# Side-chain changes in a nanobody designed against a sigma 54 modulation protein

The starting design was a 124-residue nanobody modelled against the beta sheet of the sigma 54 modulation protein / S30EA ribosomal protein from Actinomycetes. All structures and binding effects here were computed, and experiments might show otherwise.

Target sequence: MLIQIGTDQAVHGDEALIRHFEVELATRLSRFSDHITRLDAHFSEETADDGQDRCCVLEARPAGRRTVAVSHHAGSVGEACRGAVHKLESVLESMYGRTDHRKGGDSIRHQDGHAGS

Starting nanobody: EVQLLESGGGEVQPGGSLRLSCAASGFTFSYSIMSWYRQAPGKQREWVSTITMQGNTHYAESVKGRFTISRDNAKNTLYLQMSSLRAEDTAVYYCAKATILVGGDVAESDVAYWGQGTLVTVKP

Structure prediction before any mutation:
């Protein structure tokens, strides 16, 4: 899985910070690494004159499937990243996880504790 | 603060064309998931098209081949080029900043910010 990170001018993307998010994204999304060829992550300051609003946008290209993109706002880049990752995990769980828990008549109980709450 | 200001609506004959614009401010437009929605009189608001930050485009089946979404990141502007317009395209068109796109559409609950809308009327 190729990970690319971009930042706007208001969110300083020094090498240590970028490396931290590359590692966090790779770790949190590691179980999808066989399904996703590229992940783009962008961090920005949104609307804030006071620097409070941070945004993370993730765009993923699942192999053989259409693009998934999510965004999340938070008070810090770390919180924005974690929130965006949670949204992306939920989408990817629904995309890949719904196919295998049980077959046949288990559909009614299929979602019980399996999609990861 | 996030602002989305639509323009370019008006009256047009069937088969005609219009280009809608949405001027965006208060966020880094190039890092956004942007959509168009429309609401015809007496109907629920419906998704029309989405463009991602990487330029990937998605369309409702009813507009495929007739409408083209695009973005100009240097001007912080979202566009909808509408061609081969029909009476059923008469609606208020909304610019929207989305939080989630899955494959083909954006649910209204996944829209963070809405524009005020611009009216498109296709006259018989």
């Amino acid at each position: 899985m190729l990970i690319q990170i971009g930042t706007d001018q208001a969110v300083h993307g020094d090498e240590a910070l970028i490396r931290h998010f590359e590692v966090e994204l790779a770790t949190r999304l590691s179980r999808f690494s066989d399904h996703i060829t590229r992940l783009d992550a962008h961090f920005s300051e949104e609307t804030a004159d006071d620097g409070q609003d941070r945004c993370c946008v993730l765009e993923a290209r699942p192999a053989g499937r259409r693009t998934v993109a999510v965004s999340h706002h938070a008070g810090s880049v770390g919180e924005a990243c974690r929130g965006a990752v949670h949204k992306l995990e939920s989408v990817l769980e629904s995309m890949y996880g719904r196919t295998d828990h049980r077959k046949g008549g288990d559909s009614i109980r299929h979602q019980d504790g399996h999609a990861g709450s | 603060e996030v602002q989305l200001l639509e323009s370019g609506g008006g009256e047009v004959q069937p088969g005609g064309s219009l280009r809608l614009s949405c001027a965006a401010s208060g966020f880094t437009f190039s890092y956004s998931i942007m959509s168009w929605y429309r609401q015809a009189p007496g109907k629920q608001r419906e998704w029309v098209s989405t463009i991602t930050m990487q330029g990937n485009t998605h369309y409702a089946e009813s507009v495929k081949g007739r409408f083209t979404i695009s973005r100009d990141n240097a001007k912080n502007t979202l566009y909808l080029q509408m061609s081969s317009l029909r009476a059923e395209d008469t609606a208020v068109y909304y610019c929207a900043k989305a939080t989630i796109l899955v494959g083909g559409d954006v649910a209204e609950s996944d829209v963070a910010y809405w524009g005020q809308g611009t009216l498109v009327t296709v006259k018989p």

Residues are numbered sequentially along each chain, not by an antibody scheme. In the binder's CDR1 loop, Tyr31 lay against a target patch including Asp8 and His42, while Ile33 rested on target Ala69 and Val70. CDR2 gathered around target Glu59, which accepted hydrogen bonds from binder Thr52 and Asn56. CDR3 ran alongside a target strand, pairing backbone to backbone with Thr67, Ala69 and Ser71.

## 1. Met53Asp and Val102Leu

The first step changed binder Met53, which lay across target Asp40, His42, Val57 and Glu59, and binder Val102, which touched target Val91. The variant ranked far worse than the start and was dropped. It could not be placed reliably on the target. An aspartate facing acidic residues may have been repelled, but the effects of the two changes could not be separated.

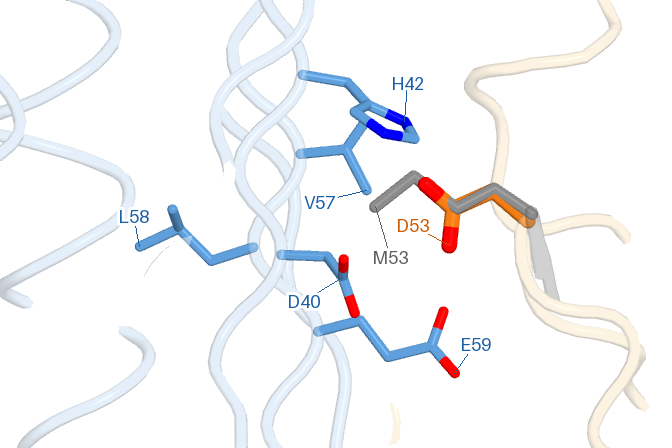
Met53Asp, with the old side chain in gray, the new one in orange, and target residues including Asp40, His42, Val57 and Glu59 in blue. Here and below, any dashes link polar atoms that lie close in one sampled model; the text counts only contacts that most of the models share.

## 2. Ile33Leu and Lys97Arg

Binder Ile33 sat on target Ala69 and Val70, and Lys97 in CDR3 formed a salt bridge with target Glu46. Predicted binding was about the same with both replaced, and the starting design stayed. Leucine and arginine preserved those contacts, as their similar chemistry would suggest. Elsewhere, CDR1 lost hydrogen bonds to target Thr7 and Asp8, while CDR2 gained contacts with target Glu59 and Thr67.

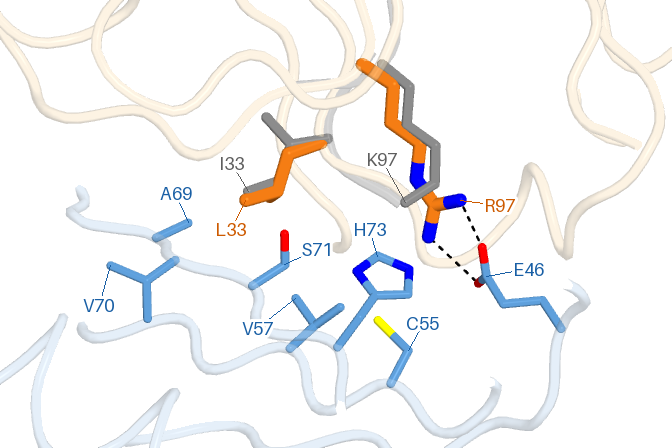
Ile33Leu and Lys97Arg beside target Glu46, Ala69 and Val70.

## 3. Thr99Ile

Thr99 in CDR3 paired through its backbone with target Ser71. The isoleucine variant ranked about level with the start and was not kept. The pairing survived, with added backbone hydrogen bonding to the same serine. Since the contact ran through the main chain, the side chain probably mattered little.

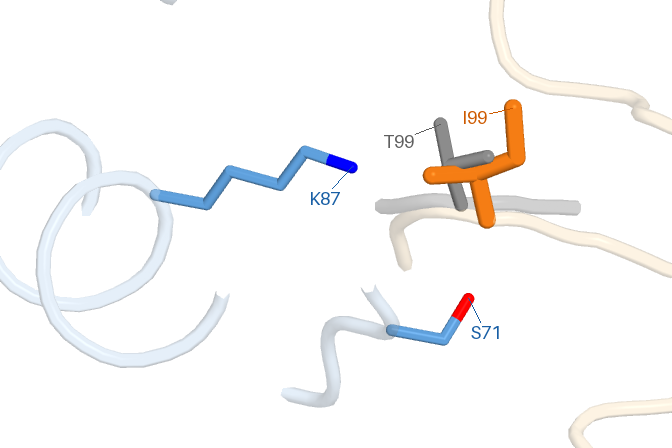
Thr99Ile with target Ser71 and Lys87.

## 4. His58Gln

His58 in CDR2 was hydrogen-bonded to target Arg66. With glutamine there, the nanobody was predicted to bind more tightly and became the best design so far. Gln58 lay against Arg66 and bonded to the backbone of target Thr67, although CDR1 lost its bonds to target Thr7 and Asp8. The flexible amide probably reached a backbone partner less accessible to the rigid histidine ring.

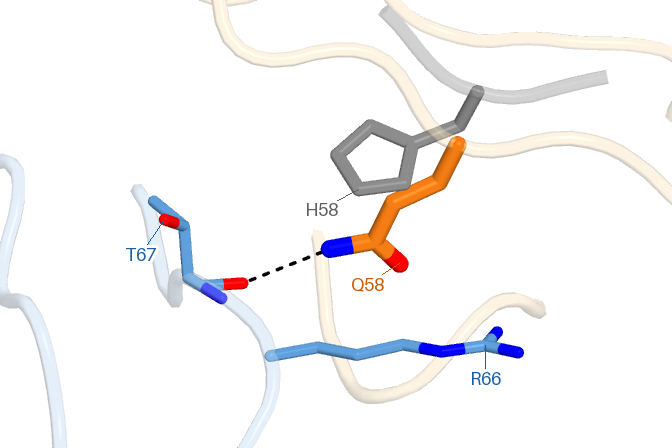
His58Gln next to target Arg66 and Thr67.

## 5. Met53His and Gln54Lys

In the Gln58 design, binder Met53 covered target Asp40, Ala41, His42 and Val57. Its neighbour Gln54 touched target Asp40 and Glu59, bonding to the latter through its own backbone. Predicted binding was far weaker after the double change, which was discarded. No dependable model of the complex emerged. Lysine might seem suited to this acidic patch, so a poorly fitting histidine is plausible, but neither change was tested alone.

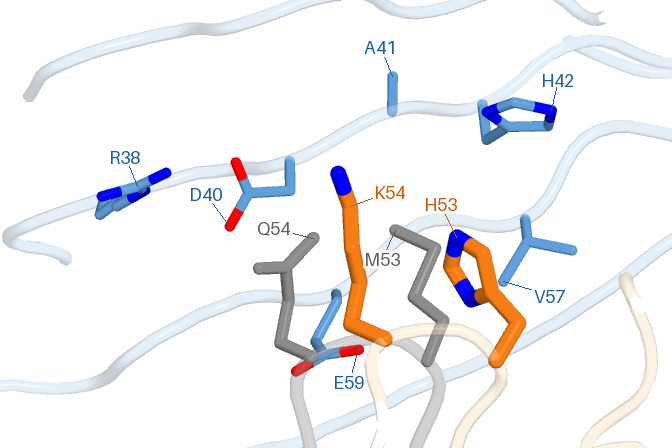
Met53His and Gln54Lys among target Asp40, His42, Val57 and Glu59.

## 6. Gln58Leu

This step replaced the binder glutamine that leaned on target Arg66 and bonded to the Thr67 backbone. The variant ranked worse, so glutamine remained. Leucine only grazed Arg66, and renewed CDR1 contacts with target Asp8 did not compensate. Its side chain is similar in size but cannot form hydrogen bonds, which likely explains the decline.

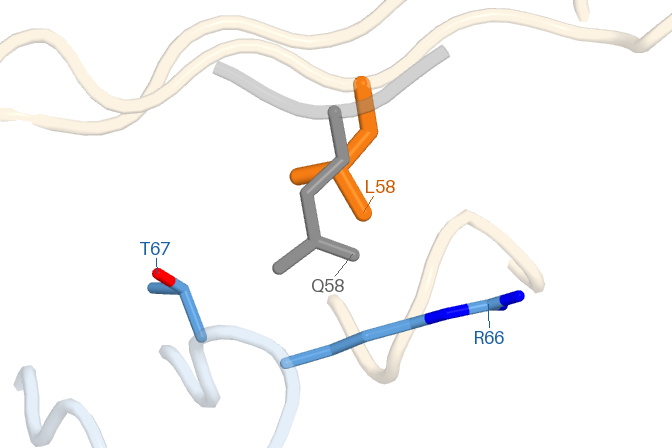
Gln58Leu with target Arg66 and Thr67.

## 7. Gln58Phe

Binder Gln58, still engaging target Arg66 and Thr67, was next exchanged for an aromatic residue. The modelled interface deteriorated, and the change was set aside. Aromatic rings can stack on arginine, but this one hardly reached either residue. Although CDR1 regained bonds to target Thr7 and Asp8, the missing polar group apparently mattered more.

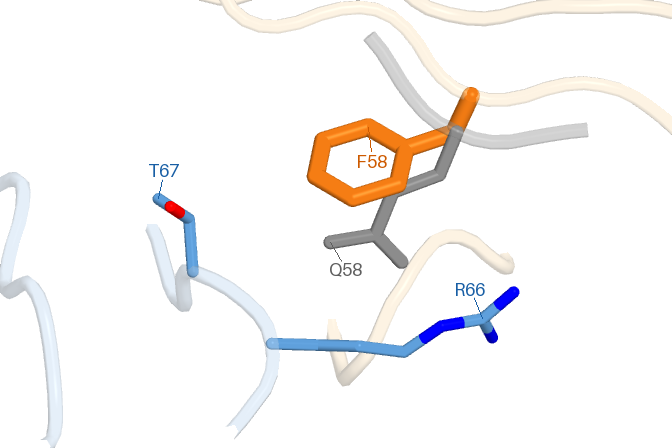
Gln58Phe alongside target Arg66 and Thr67.

## 8. Gln54Glu

Binder Gln54, resting on target Asp40 and Glu59, was given a negative charge with little change of shape. This variant was predicted to bind worse and was not retained. Glutamate kept the old contacts and added a salt bridge to target Arg61, but its charge sat close to Asp40. Repulsion within the acidic patch probably outweighed the new attraction.

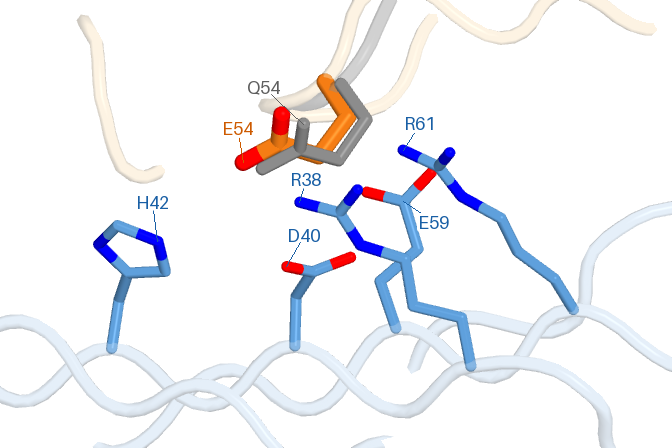
Gln54Glu amid target Asp40, Glu59 and Arg61.

## 9. Ile33Phe

A larger hydrophobic residue replaced binder Ile33 over target Ala69 and Val70. The result ranked worse than the best design so far, and isoleucine stayed. The ring held both contacts and extended to target Val57, but binder Gln58 lost its bond to the target Thr67 backbone. The extra bulk may have shifted the nanobody enough to disturb that bond.

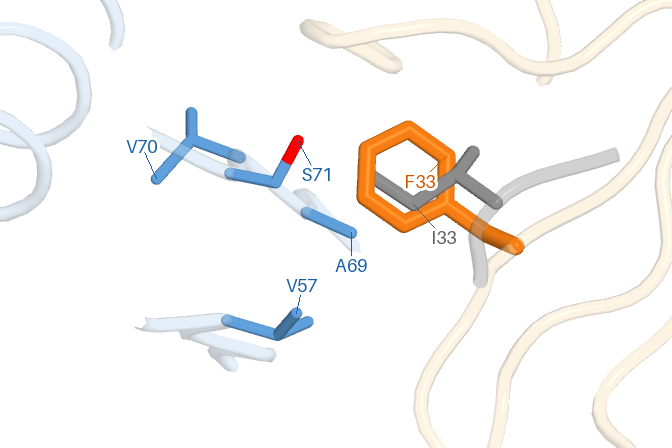
Ile33Phe with target Val57, Ala69 and Val70.

## 10. Val102Ala

Val102 in CDR3, which met Val91 on a target helix, was shortened to alanine. Predicted binding was stronger, and the change was carried forward alongside Gln58. Alanine still touched Val91, while binder Met53 lost contact with target His42. The contacts do not explain the gain, though a smaller side chain may have let CDR3 settle more easily beside the helix.

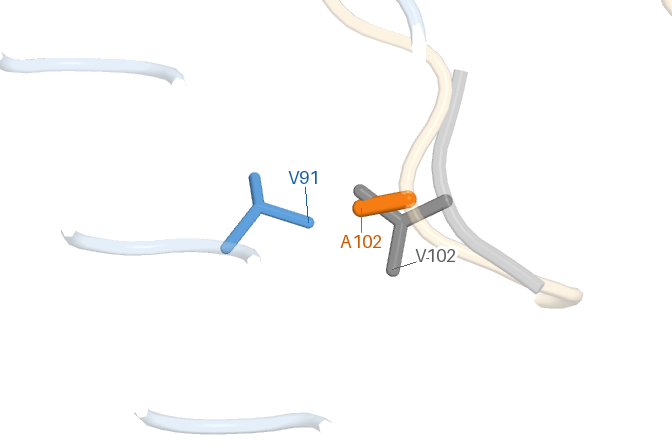
Val102Ala opposite target Val91.

## 11. Thr28His and Tyr31Met

In CDR1, Thr28 only brushed target Asp8, Glu45 and Glu46, and Tyr31 rested on target His42. Changing both left the ranking essentially unchanged, and neither was adopted. Histidine formed hydrogen bonds with all of those acidic residues, partly through backbone atoms, and methionine kept the His42 contact. The added bonds may have gained little because polar groups at an interface edge are already well satisfied by water.

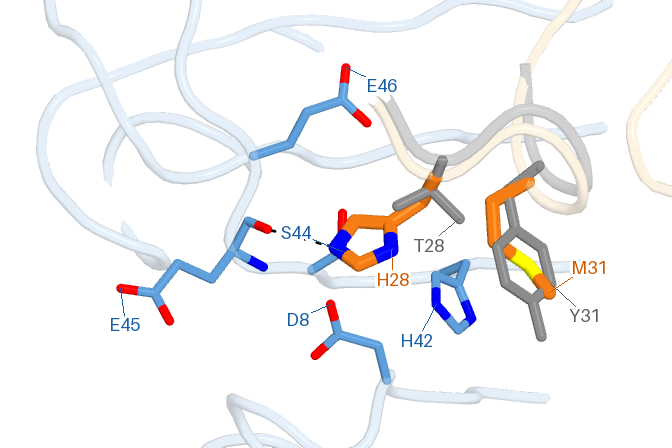
Thr28His and Tyr31Met near target Asp8, His42, Glu45 and Glu46.

## 12. Met53Arg and Gly104Glu

Binder Met53 now lay on target Asp40 and Val57, while Gly104 in CDR3 skimmed target Arg66. The double variant was predicted to bind far more weakly and was dropped. Arginine bonded to target His42 but gave up methionine's contacts, and glutamate made no salt bridge with Arg66. Binder Lys97 also lost its salt bridge to target Glu46. A bulky charged group may fit poorly over Val57, although losing glycine's flexibility could also have contributed.

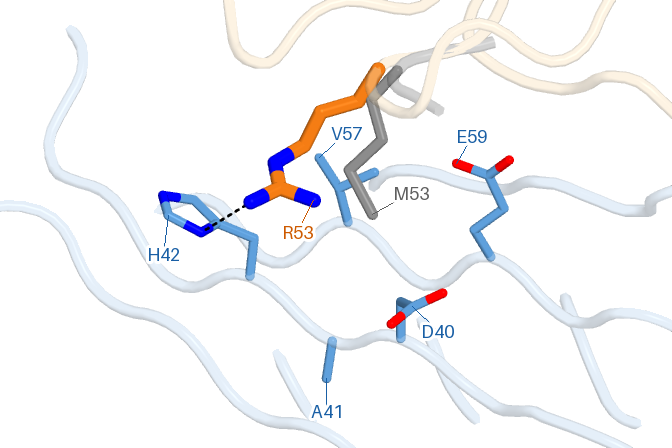
Met53Arg with target Asp40, His42, Val57 and Glu59.

## 13. Thr28Val and Gly104Ala

Both binder positions were peripheral, with Thr28 close to target Asp8, Glu45 and Glu46, and Gly104 close to target Arg66. The pair ranked worse and was not carried forward. Valine made only glancing contacts, and alanine had no consistent partner. The contacts offer no clear cause; a lost hydroxyl or a stiffer CDR3 might have been responsible.

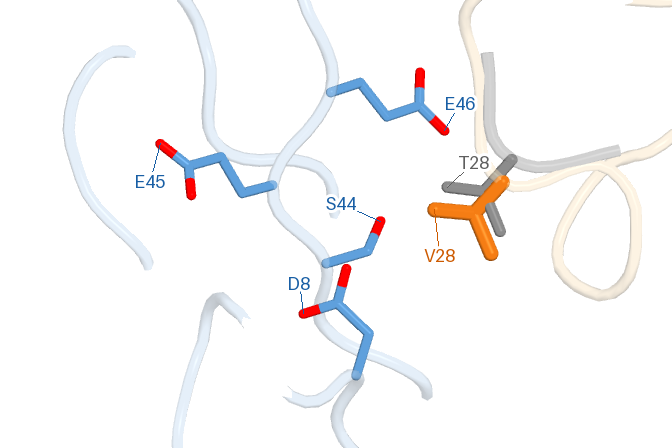
Thr28Val near target Asp8, Ser44, Glu45 and Glu46.

## 14. Ile100Thr

Ile100 in CDR3 lay against target Val70 and Lys87. With the smaller, more polar threonine, predicted binding hardly moved, and isoleucine was retained. Threonine made only faint contact with target Ala69, Val70 and Val91, suggesting that close hydrophobic packing at this position contributed little.

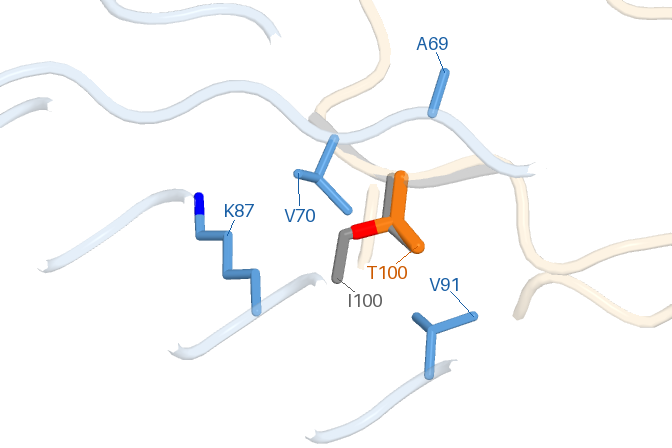
Ile100Thr among target Ala69, Val70, Lys87 and Val91.

## 15. Asn56Ser

Asn56 in CDR2 bonded to target Glu59 and Thr67 and nestled against the latter. The serine variant ranked about the same and was not taken up. It kept the Thr67 contacts but lost the bond to Glu59, which was perhaps dispensable because other CDR2 residues also engaged that glutamate.

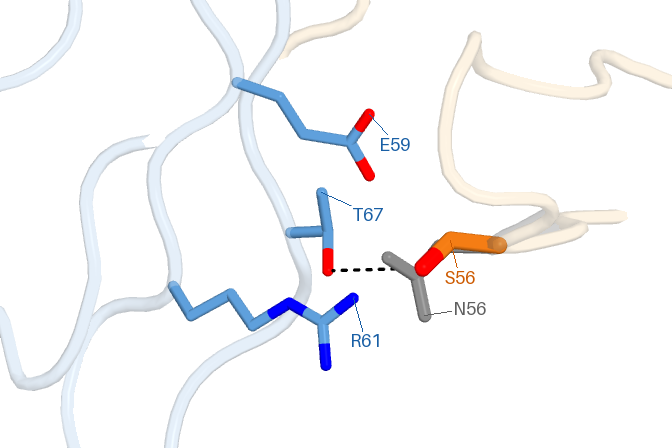
Asn56Ser beside target Glu59, Arg61 and Thr67.

## 16. Thr28Ser and Phe29Val

Two CDR1 side chains were made smaller: Thr28, at the fringe of target Asp8, Glu45 and Glu46, and Phe29, which had no stable target contact. The modelled interface improved, making this the best design so far.

Neither new residue engaged the target consistently. However, binder Gly26 regained its backbone bond to target Thr47, Met53 returned to target His42, and Lys97 bonded to target His73. Binder Lys64 was no longer close to the like-charged target Arg66, while some packing on target Ala69 and Val70 was lost. The benefit was probably indirect, through a reshaped CDR1, and cannot be assigned to either change alone.

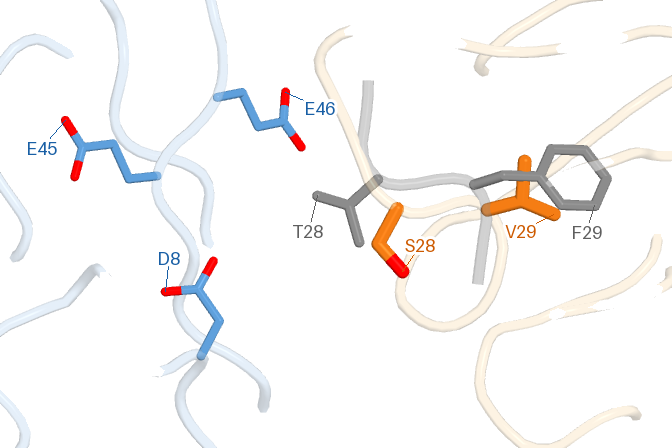
Thr28Ser and Phe29Val with target Asp8, Glu45 and Glu46.

## 17. Gln54Tyr and Gln58Leu

Binder Gln54 contacted target Asp40 and Glu59, and binder Gln58 bonded to target Arg66 and the Thr67 backbone. Predicted binding was weaker with both replaced, so the glutamines stayed. Tyrosine kept the old contacts and added a hydrogen bond to target Arg38. Leucine touched Arg66 without glutamine's bonds, and binder Lys97 lost its bond to target His73. Leucine alone had ranked worse in step 6, making it a likely contributor and leaving tyrosine's effect unresolved.

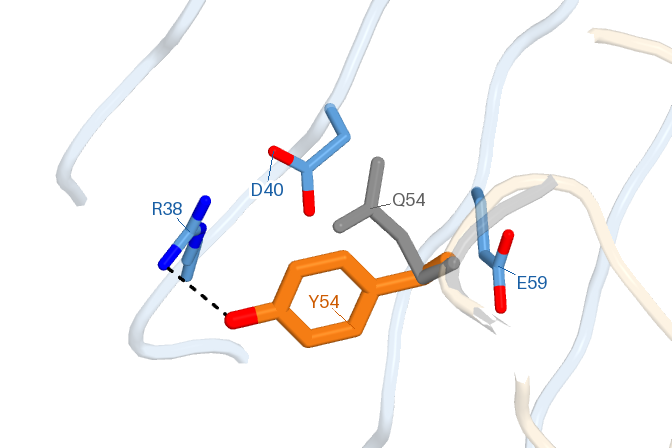
Gln54Tyr beside target Arg38, Asp40 and Glu59.

## The resulting design and the target's preferences

The best design overall came from step 16 and carried Thr28Ser, Phe29Val, His58Gln and Val102Ala. It ranked far better than the start, and its interface was predicted with confidence.

Final nanobody: EVQLLESGGGEVQPGGSLRLSCAASGFSVSYSIMSWYRQAPGKQREWVSTITMQGNTQYAESVKGRFTISRDNAKNTLYLQMSSLRAEDTAVYYCAKATILAGGDVAESDVAYWGQGTLVTVKP

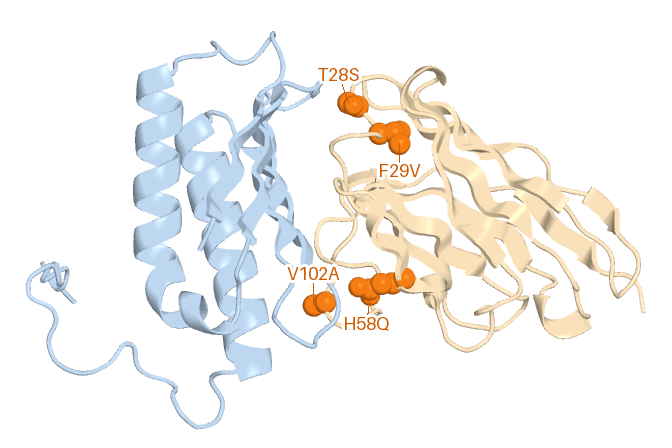
The whole final complex, with the target in pale blue, the binder in pale orange and the side chains that differ from the start as orange spheres.

The predictions favored a binder that paired its CDR3 backbone, at positions 99 and 101, with target Ser71 and Ala69, and surrounded target Glu59 with uncharged polar CDR2 residues. The clearest preference was for glutamine at binder position 58, able to bond with target Arg66 and Thr67, over histidine, leucine or phenylalanine. A small alanine was favored at 102, facing target Val91, and an aliphatic side chain over an aromatic one at 33. A positive residue at 97 paired with target Glu46, and smaller residues at 28 and 29 helped as a pair.

The predictions argued against a negative charge at binder position 54, beside target Asp40. They also supported keeping the flexible, uncharged Met53 over target Val57: every variant replacing it ranked far worse, although each carried a second change. The side chains at 56, 99 and 100 tolerated the changes tried, and extra contacts alone were no reliable sign of stronger predicted binding.